# Interface mutations in a minibinder against a sensor histidine kinase

The target was a two-component sensor histidine kinase, represented by a sequence that may cover a single domain. Its binding site comprised a largely nonpolar helix face, an adjacent segment bearing proline and phenylalanines, and a cluster of acidic residues.

Target sequence: MPLLLIVDDEVDITDTYSMLLELHGYRVITACHGADALDKARQHWPDLVISDCMMPVMNGLELCAALRRLPGGAQLPVILCSGAPERHDLSQSSHNLFLRKPVFFDRLLEEIGRLLPGRP

Starting minibinder, 67 residues: SKLRERFLEEVREVAEEFGVDYEEFKESADEFFDEVEERVPDYSDEEKMERLKMFVNLYELILKRLQ

Structure prediction before any mutation:
Amino acid sequence: MPLLLIVDDEVDITDTYSMLLELHGYRVITACHGADALDKARQHWPDLVISDCMMPVMNGLELCAALRRLPGGAQLPVILCSGAPERHDLSQSSHNLFLRKPVFFDRLLEEIGRLLPGRP
Amino acid sequence: SKLRERFLEEVREVAEEFGVDYEEFKESADEFFDEVEERVPDYSDEEKMERLKMFVNLYELILKRLQ
Repeated sequence: MPLLLIVDDEVDITDTYSMLLELHGYRVITACHGADALDKARQHWPDLVISDCMMPVMNGLELCAALRRLPGGAQLPVILCSGAPERHDLSQSSHNLFLRKPVFFDRLLEEIGRLLPGRP
Repeated sequence: SKLRERFLEEVREVAEEFGVDYEEFKESADEFFDEVEERVPDYSDEEKMERLKMFVNLYELILKRLQ
């Protein structure tokens, strides 16, 4: 089962994403900001990361850059989500996809499936 | 079905409250409903509704933060 890392500073959001994604056959770990996510990725290397952009301590752009510097990080799919109307804080990261909030669940599932290694 | 109708009414209420395009939100909600029916066909209506309400609650939380 693919392991997803879901990063958002609102615990109710990460808890709910975890429950919904597990229903769809994924394993999920959650983090509350970029530094937390980085620590958890080191302990349990995920197959894909979904992160909010705006978070305290370490934001999603900083998280993506830090992940790229780890072993295996060049190949790790990263989805960043940003609230409207923000559309362009991309200069410091090499994320794979940027989605504007709200990201409806069908779109999220579709993009996860497209980006996961070894999946068509 | 009665379960889908109950679910979609909650989806409509959230869409109206937050000014989201109901038809776009409904498209995602209908796909989620189909996944619930496919993955847990033996769940009771109450157990299925619990999962469907999690979907609604997620979007309510997301939309509140966007305001």

The binder met this site through its second and third helices. Each mutant was made from, and compared with, the best design at that point, termed the template. All structures and mutation effects were inferred from computational predictions rather than measured.

## Around the target's Pro102–Asp106 segment

The first mutation was Glu31Leu, in binder helix 2, where the glutamate had rested against the similarly charged target Asp106. The predicted hold on the target was tighter, and the mutant became the template. Leu31 still touched Asp106, and binder Arg39 gained contact with target Leu23, including a backbone hydrogen bond. Relief of charge repulsion was the likely cause.

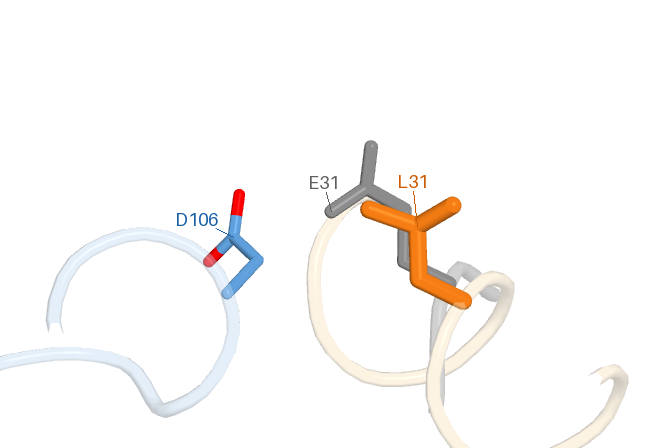
Glu31Leu beside target Asp106, with the old side chain in gray, the new one in orange and target residues in blue. Dashes in these pictures mark polar contacts in a single prediction; a bond that most other predictions lack is treated as absent in the text.

Tyr59Phe removed the hydroxyl from a helix 3 tyrosine that hydrogen-bonded to the backbone of target Val103 and Phe105 and lay against Phe104 and Phe105. As modeled, it appeared to impair binding severely. The mutant could not be placed reliably, suggesting that the ring alone did not suffice without those bonds.

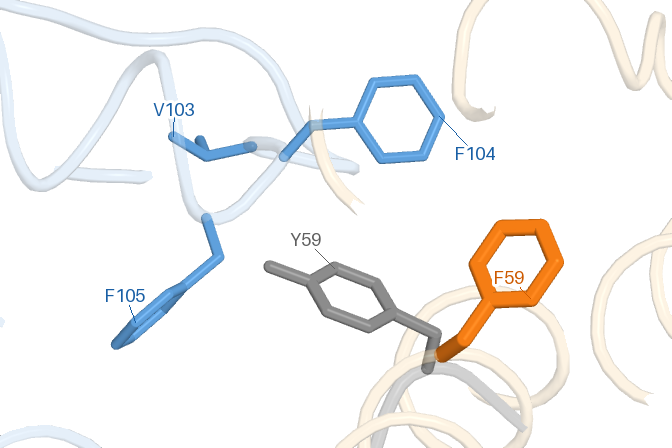
Tyr59Phe laid onto the earlier design's pose, with target Val103, Phe104 and Phe105.

Leu63Val shortened a helix 3 residue touching target Pro102. Predicted affinity was greatly reduced, and no dependable binding mode emerged. Valine may have fallen short of the proline, and it also suits helices less well than leucine.

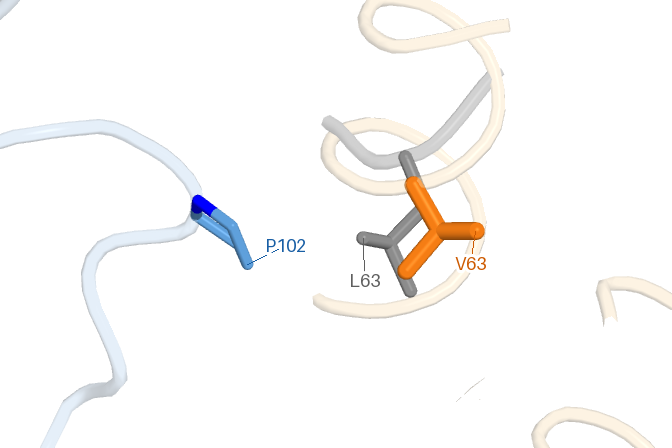
Leu63Val beside target Pro102.

## The target helix and acidic cluster

Met54Leu altered a helix 3 residue lying on target Met19 and Leu20. Once it was made, the modeled interaction was about as strong as in the template, which was retained. Leucine, similarly nonpolar, kept both partners, although binder Leu58 lost contact with target Ile13.

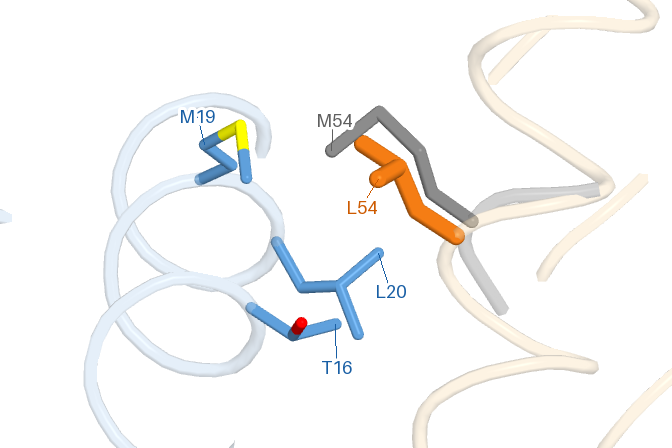
Met54Leu with target Thr16, Met19 and Leu20.

Arg65Tyr replaced an arginine near the end of helix 3 that formed salt bridges with target Asp8, Asp9 and Asp52, touched Ile13 and lay near the positive Lys101. With this mutation, predicted affinity fell sharply and the binder's position became uncertain. A neutral ring presumably could not complement the clustered negative charges.

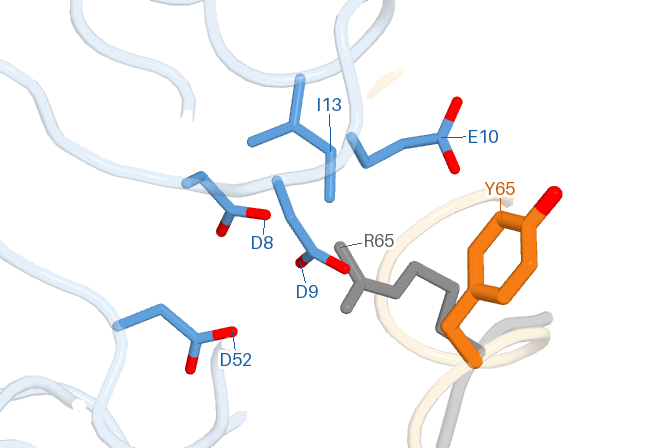
Arg65Tyr with target Asp8, Asp9, Glu10, Ile13 and Asp52.

Arg39Lys changed a helix 2 residue that contacted target Leu23 and His24 and hydrogen-bonded to the Leu23 backbone. The modeled complex suggested essentially no change in binding, and the mutation was not kept. Lysine merely touched Leu23, implying that the arginine's other interactions contributed little.

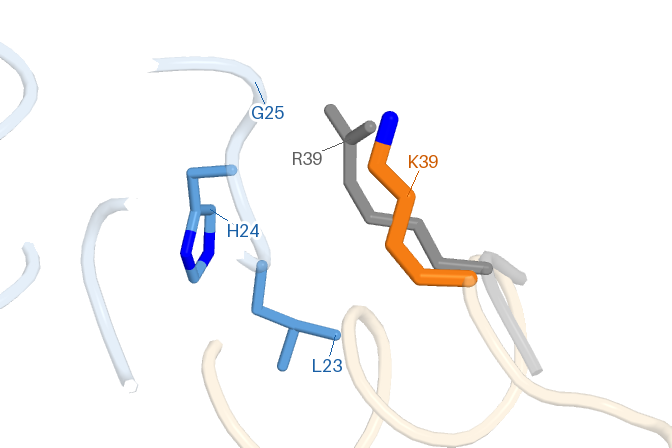
Arg39Lys near target Leu23, His24 and Gly25.

In Glu35Tyr, a ring replaced a helix 2 glutamate resting on target His24. The predicted hold was neither appreciably tighter nor looser, so the template stood. Tyrosine contacted Leu23 and His24 and hydrogen-bonded to the Leu23 backbone, while binder Arg39 lost contact with His24; these changes may have offset each other.

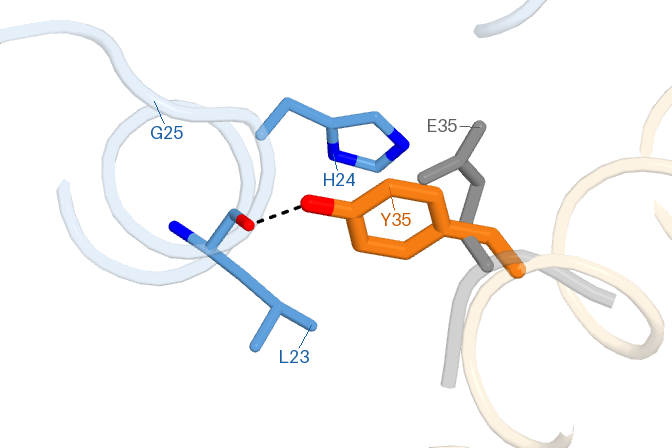
Glu35Tyr near target Leu23, His24 and Gly25.

## The nonpolar center and its flanks

Phe25Met removed a helix 2 ring that lay against target Phe104. In the model it appeared to weaken binding greatly, leaving no well-defined complex. Flexible methionine probably lacked the broad, rigid surface that suits an aromatic partner.

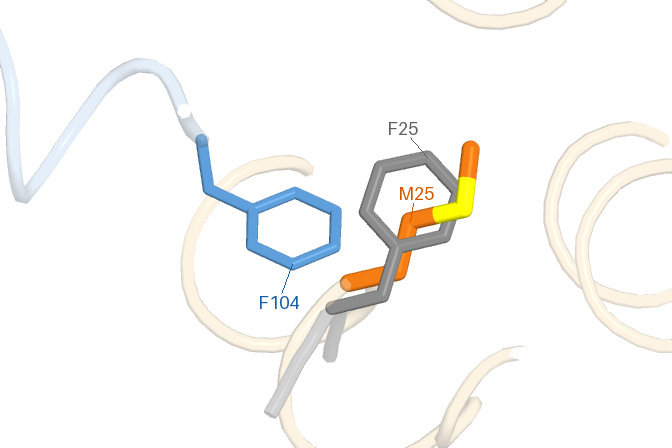
Phe25Met beside target Phe104.

Phe55Trp enlarged a helix 3 ring touching target Phe105. Computed affinity was about unchanged, and the mutation was not carried forward. Tryptophan kept that contact, but binder Ser28 lost its hydrogen bonds to the backbone of target Phe105 and Asp106, along with its packing against Asp106. The added bulk seemed tolerated without net benefit.

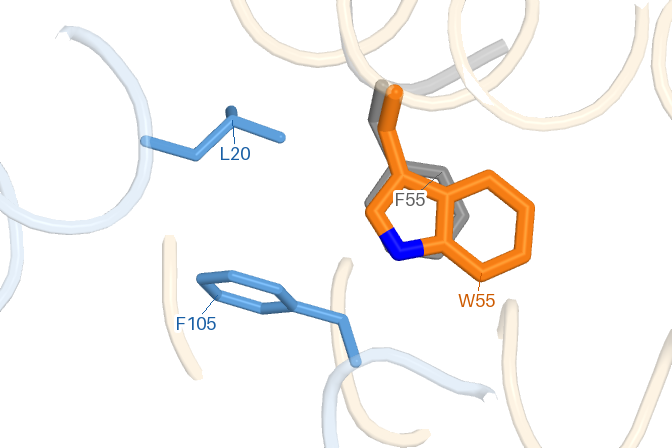
Phe55Trp with target Leu20 and Phe105.

Tyr59Met replaced the tyrosine that bonded to the backbone of target Val103 and Phe105. Once it was made, the predicted interaction was badly undermined and no reliable placement remained. Methionine, like phenylalanine, has no side-chain hydrogen-bond donor, a plausible cause of both losses.

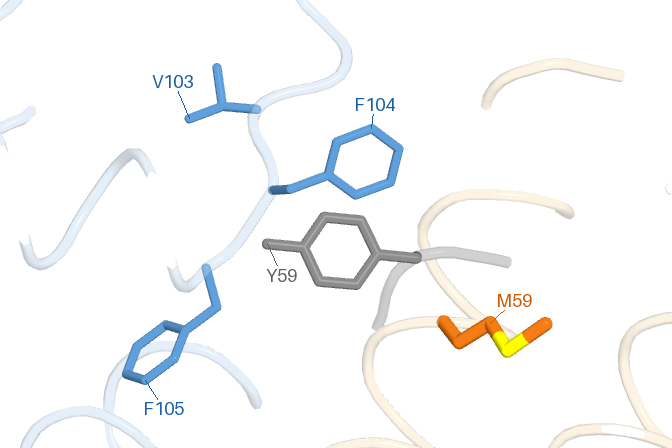
Tyr59Met with target Val103, Phe104 and Phe105.

Leu58Arg changed a helix 3 leucine nestled among target Ile13, Thr16, Tyr17 and Leu20. With arginine there, expected affinity dropped steeply, and the arrangement of the complex was uncertain. Burying a charge in this mostly nonpolar patch was probably costly.

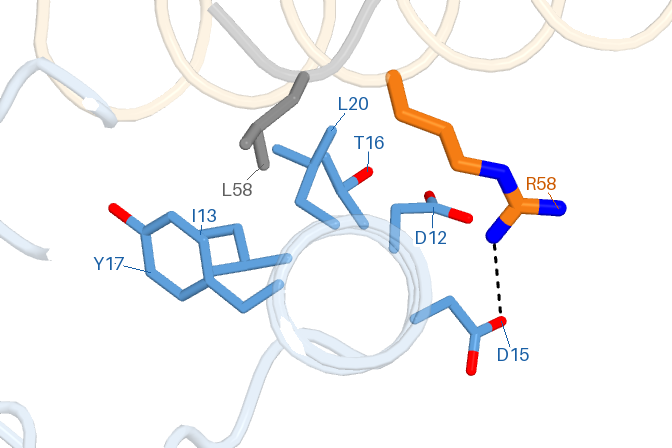
Leu58Arg among target Ile13, Thr16, Tyr17, Leu20 and neighboring residues.

Tyr59Ser put a small hydroxyl-bearing residue in place of the tyrosine spanning target Val103 to Phe105. The model suggested looser binding than the template's, with no trustworthy placement. Serine was probably too short to reach the target backbone. The contacts did not explain why its penalty was smaller than that of phenylalanine or methionine.

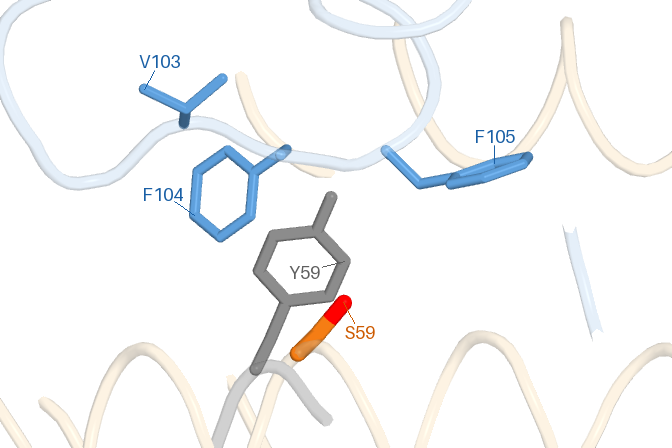
Tyr59Ser with target Val103, Phe104 and Phe105.

Met54Val shortened the side chain lying on target Met19 and Leu20. The predicted hold was looser, although valine kept both partners and added Thr16. The contacts alone gave no explanation; valine's short reach or low helix propensity may have mattered.

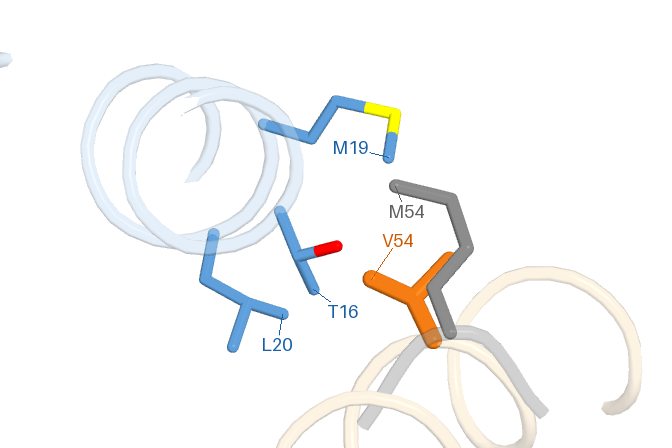
Met54Val with target Thr16, Met19 and Leu20.

Arg65Phe placed a nonpolar ring where arginine had paired with target Asp8, Asp9 and Asp52. When modeled, it appeared to impair binding heavily, and the binder's orientation was unresolved. As with tyrosine, loss of the salt bridges was the likely reason.

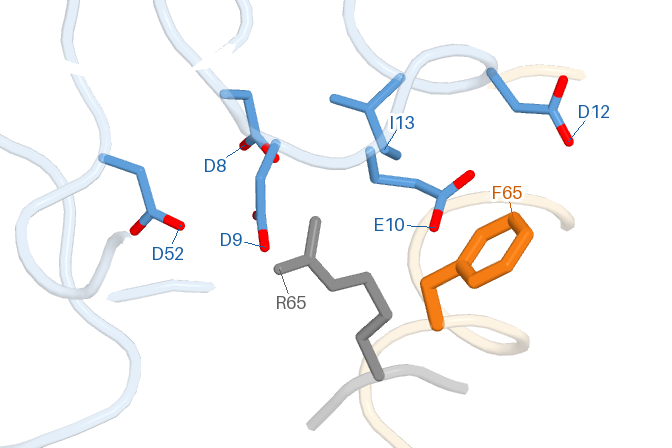
Arg65Phe with target Asp8, Asp9, Asp52 and neighboring residues.

Phe32Met altered a helix 2 ring contacting target Leu20, Leu23, His24 and Phe105. Predicted affinity was much reduced, and the complex could not be modeled with confidence. The slimmer methionine probably could not fill the space between the target helix and Phe105.

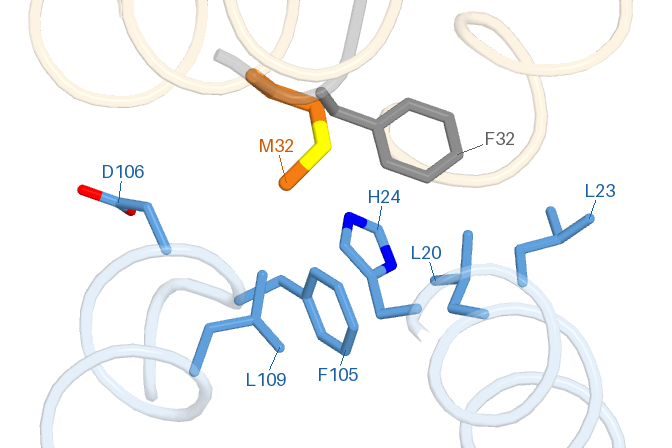
Phe32Met among target Leu20, Leu23, His24, Phe105 and neighboring residues.

Phe25Val substituted a small branched residue for the ring against target Phe104. After this exchange, the computed interaction was severely weakened, with no settled binding mode. Together with the methionine mutant, this suggested that nonpolar character alone was insufficient here.

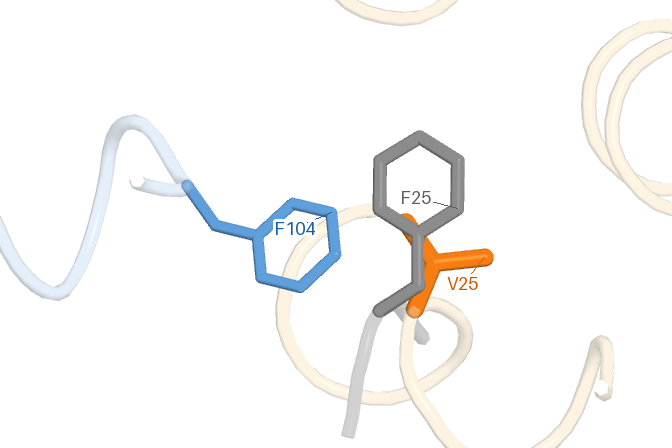
Phe25Val beside target Phe104.

## Along the target helix from Asp15 to His24

Met54Arg introduced a positive charge where methionine had touched target Met19 and Leu20. With it, predicted affinity rose greatly, and Glu31Leu/Met54Arg became the template. Arginine lay against Met19 and hydrogen-bonded to the backbone of target Asp15. Its long stem probably preserved nonpolar contact while bringing a positive tip toward an acidic part of the helix.

Contacts also shifted elsewhere. Binder Ser28 and Leu31 gained packing against target Phe105, and binder Phe32 exchanged target His24 for Met19. Binder Arg39 lost its contact with His24 and its bond to the Leu23 backbone.

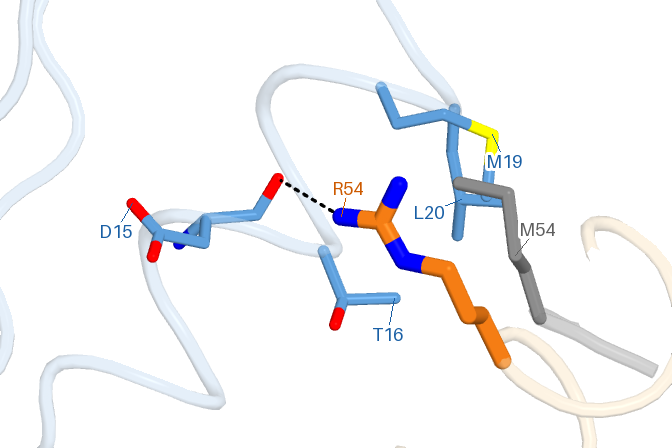
Met54Arg with target Asp15, Thr16, Met19 and Leu20.

Glu35Leu replaced a glutamate that, in this template, touched and hydrogen-bonded to target His24. The modeled complex suggested tighter binding, and the mutation was carried forward. Leucine contacted target Leu23, His24 and Phe105; binder Arg39 regained its bond to Leu23, and binder Tyr59 gained packing against target Val103. Reaching Phe105 may have mattered more than removing the charge, since tyrosine had neither reached it nor helped, albeit on an earlier template.

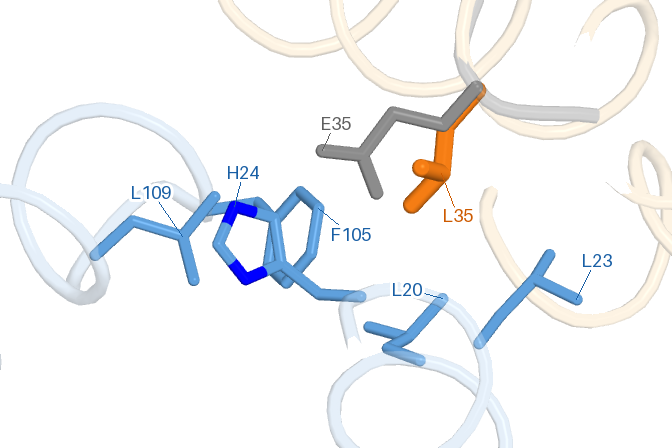
Glu35Leu with target Leu20, Leu23, His24, Phe105 and Leu109.

Arg54Asn replaced the arginine, which now touched target Met19 but no longer showed the Asp15 hydrogen bond. The predicted hold was far looser, and the mutant had no reliable position on the target. Short, polar asparagine presumably offered neither the nonpolar surface of methionine or leucine nor the reach and charge of arginine.

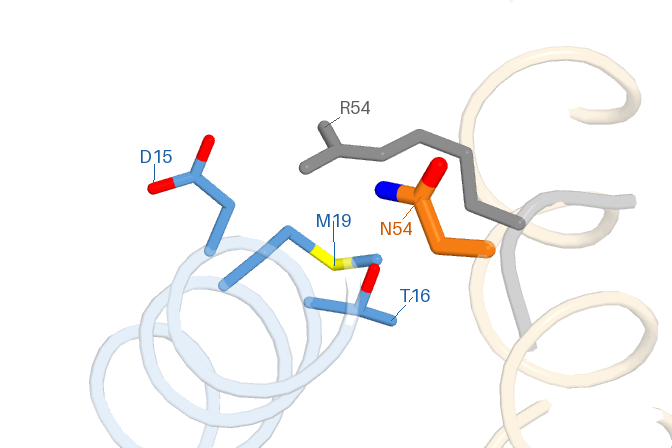
Arg54Asn laid onto the earlier design's pose, with target Asp15, Thr16 and Met19.

## The interface as a whole

The best design was Glu31Leu/Met54Arg/Glu35Leu, which was predicted to bind far better than the starting minibinder, with a confidently modeled interface.

Final sequence: SKLRERFLEEVREVAEEFGVDYEEFKESADLFFDLVEERVPDYSDEEKMERLKRFVNLYELILKRLQ

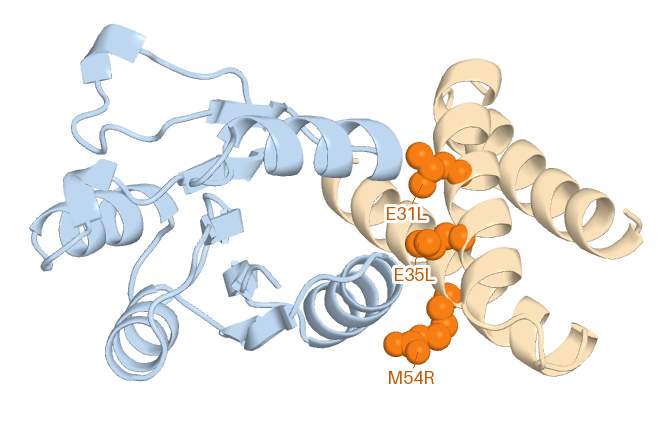
The final complex, with the target in pale blue, the binder in pale orange and side chains that differ from the start as orange spheres.

The predictions favored a nonpolar center formed by binder Phe25 against target Phe104, binder Phe32 between the target helix and Phe105, binder Leu58 on that helix and binder Leu63 against target Pro102. They also favored polar anchors, with binder Tyr59 bonding to the target backbone and binder Arg65 pairing with the acidic cluster. Leucine was preferred at binder positions 31 and 35, near target Phe105, and arginine at position 54, beside target Met19. Binder positions 39 and 55 tolerated the conservative exchanges tried.

The predictions argued against an acidic residue at binder position 31, a charged one at 58 and short side chains at 54 or 63. They likewise disfavored giving up the rings at 25 and 32, the far-reaching hydroxyl at 59 or the positive charge at 65.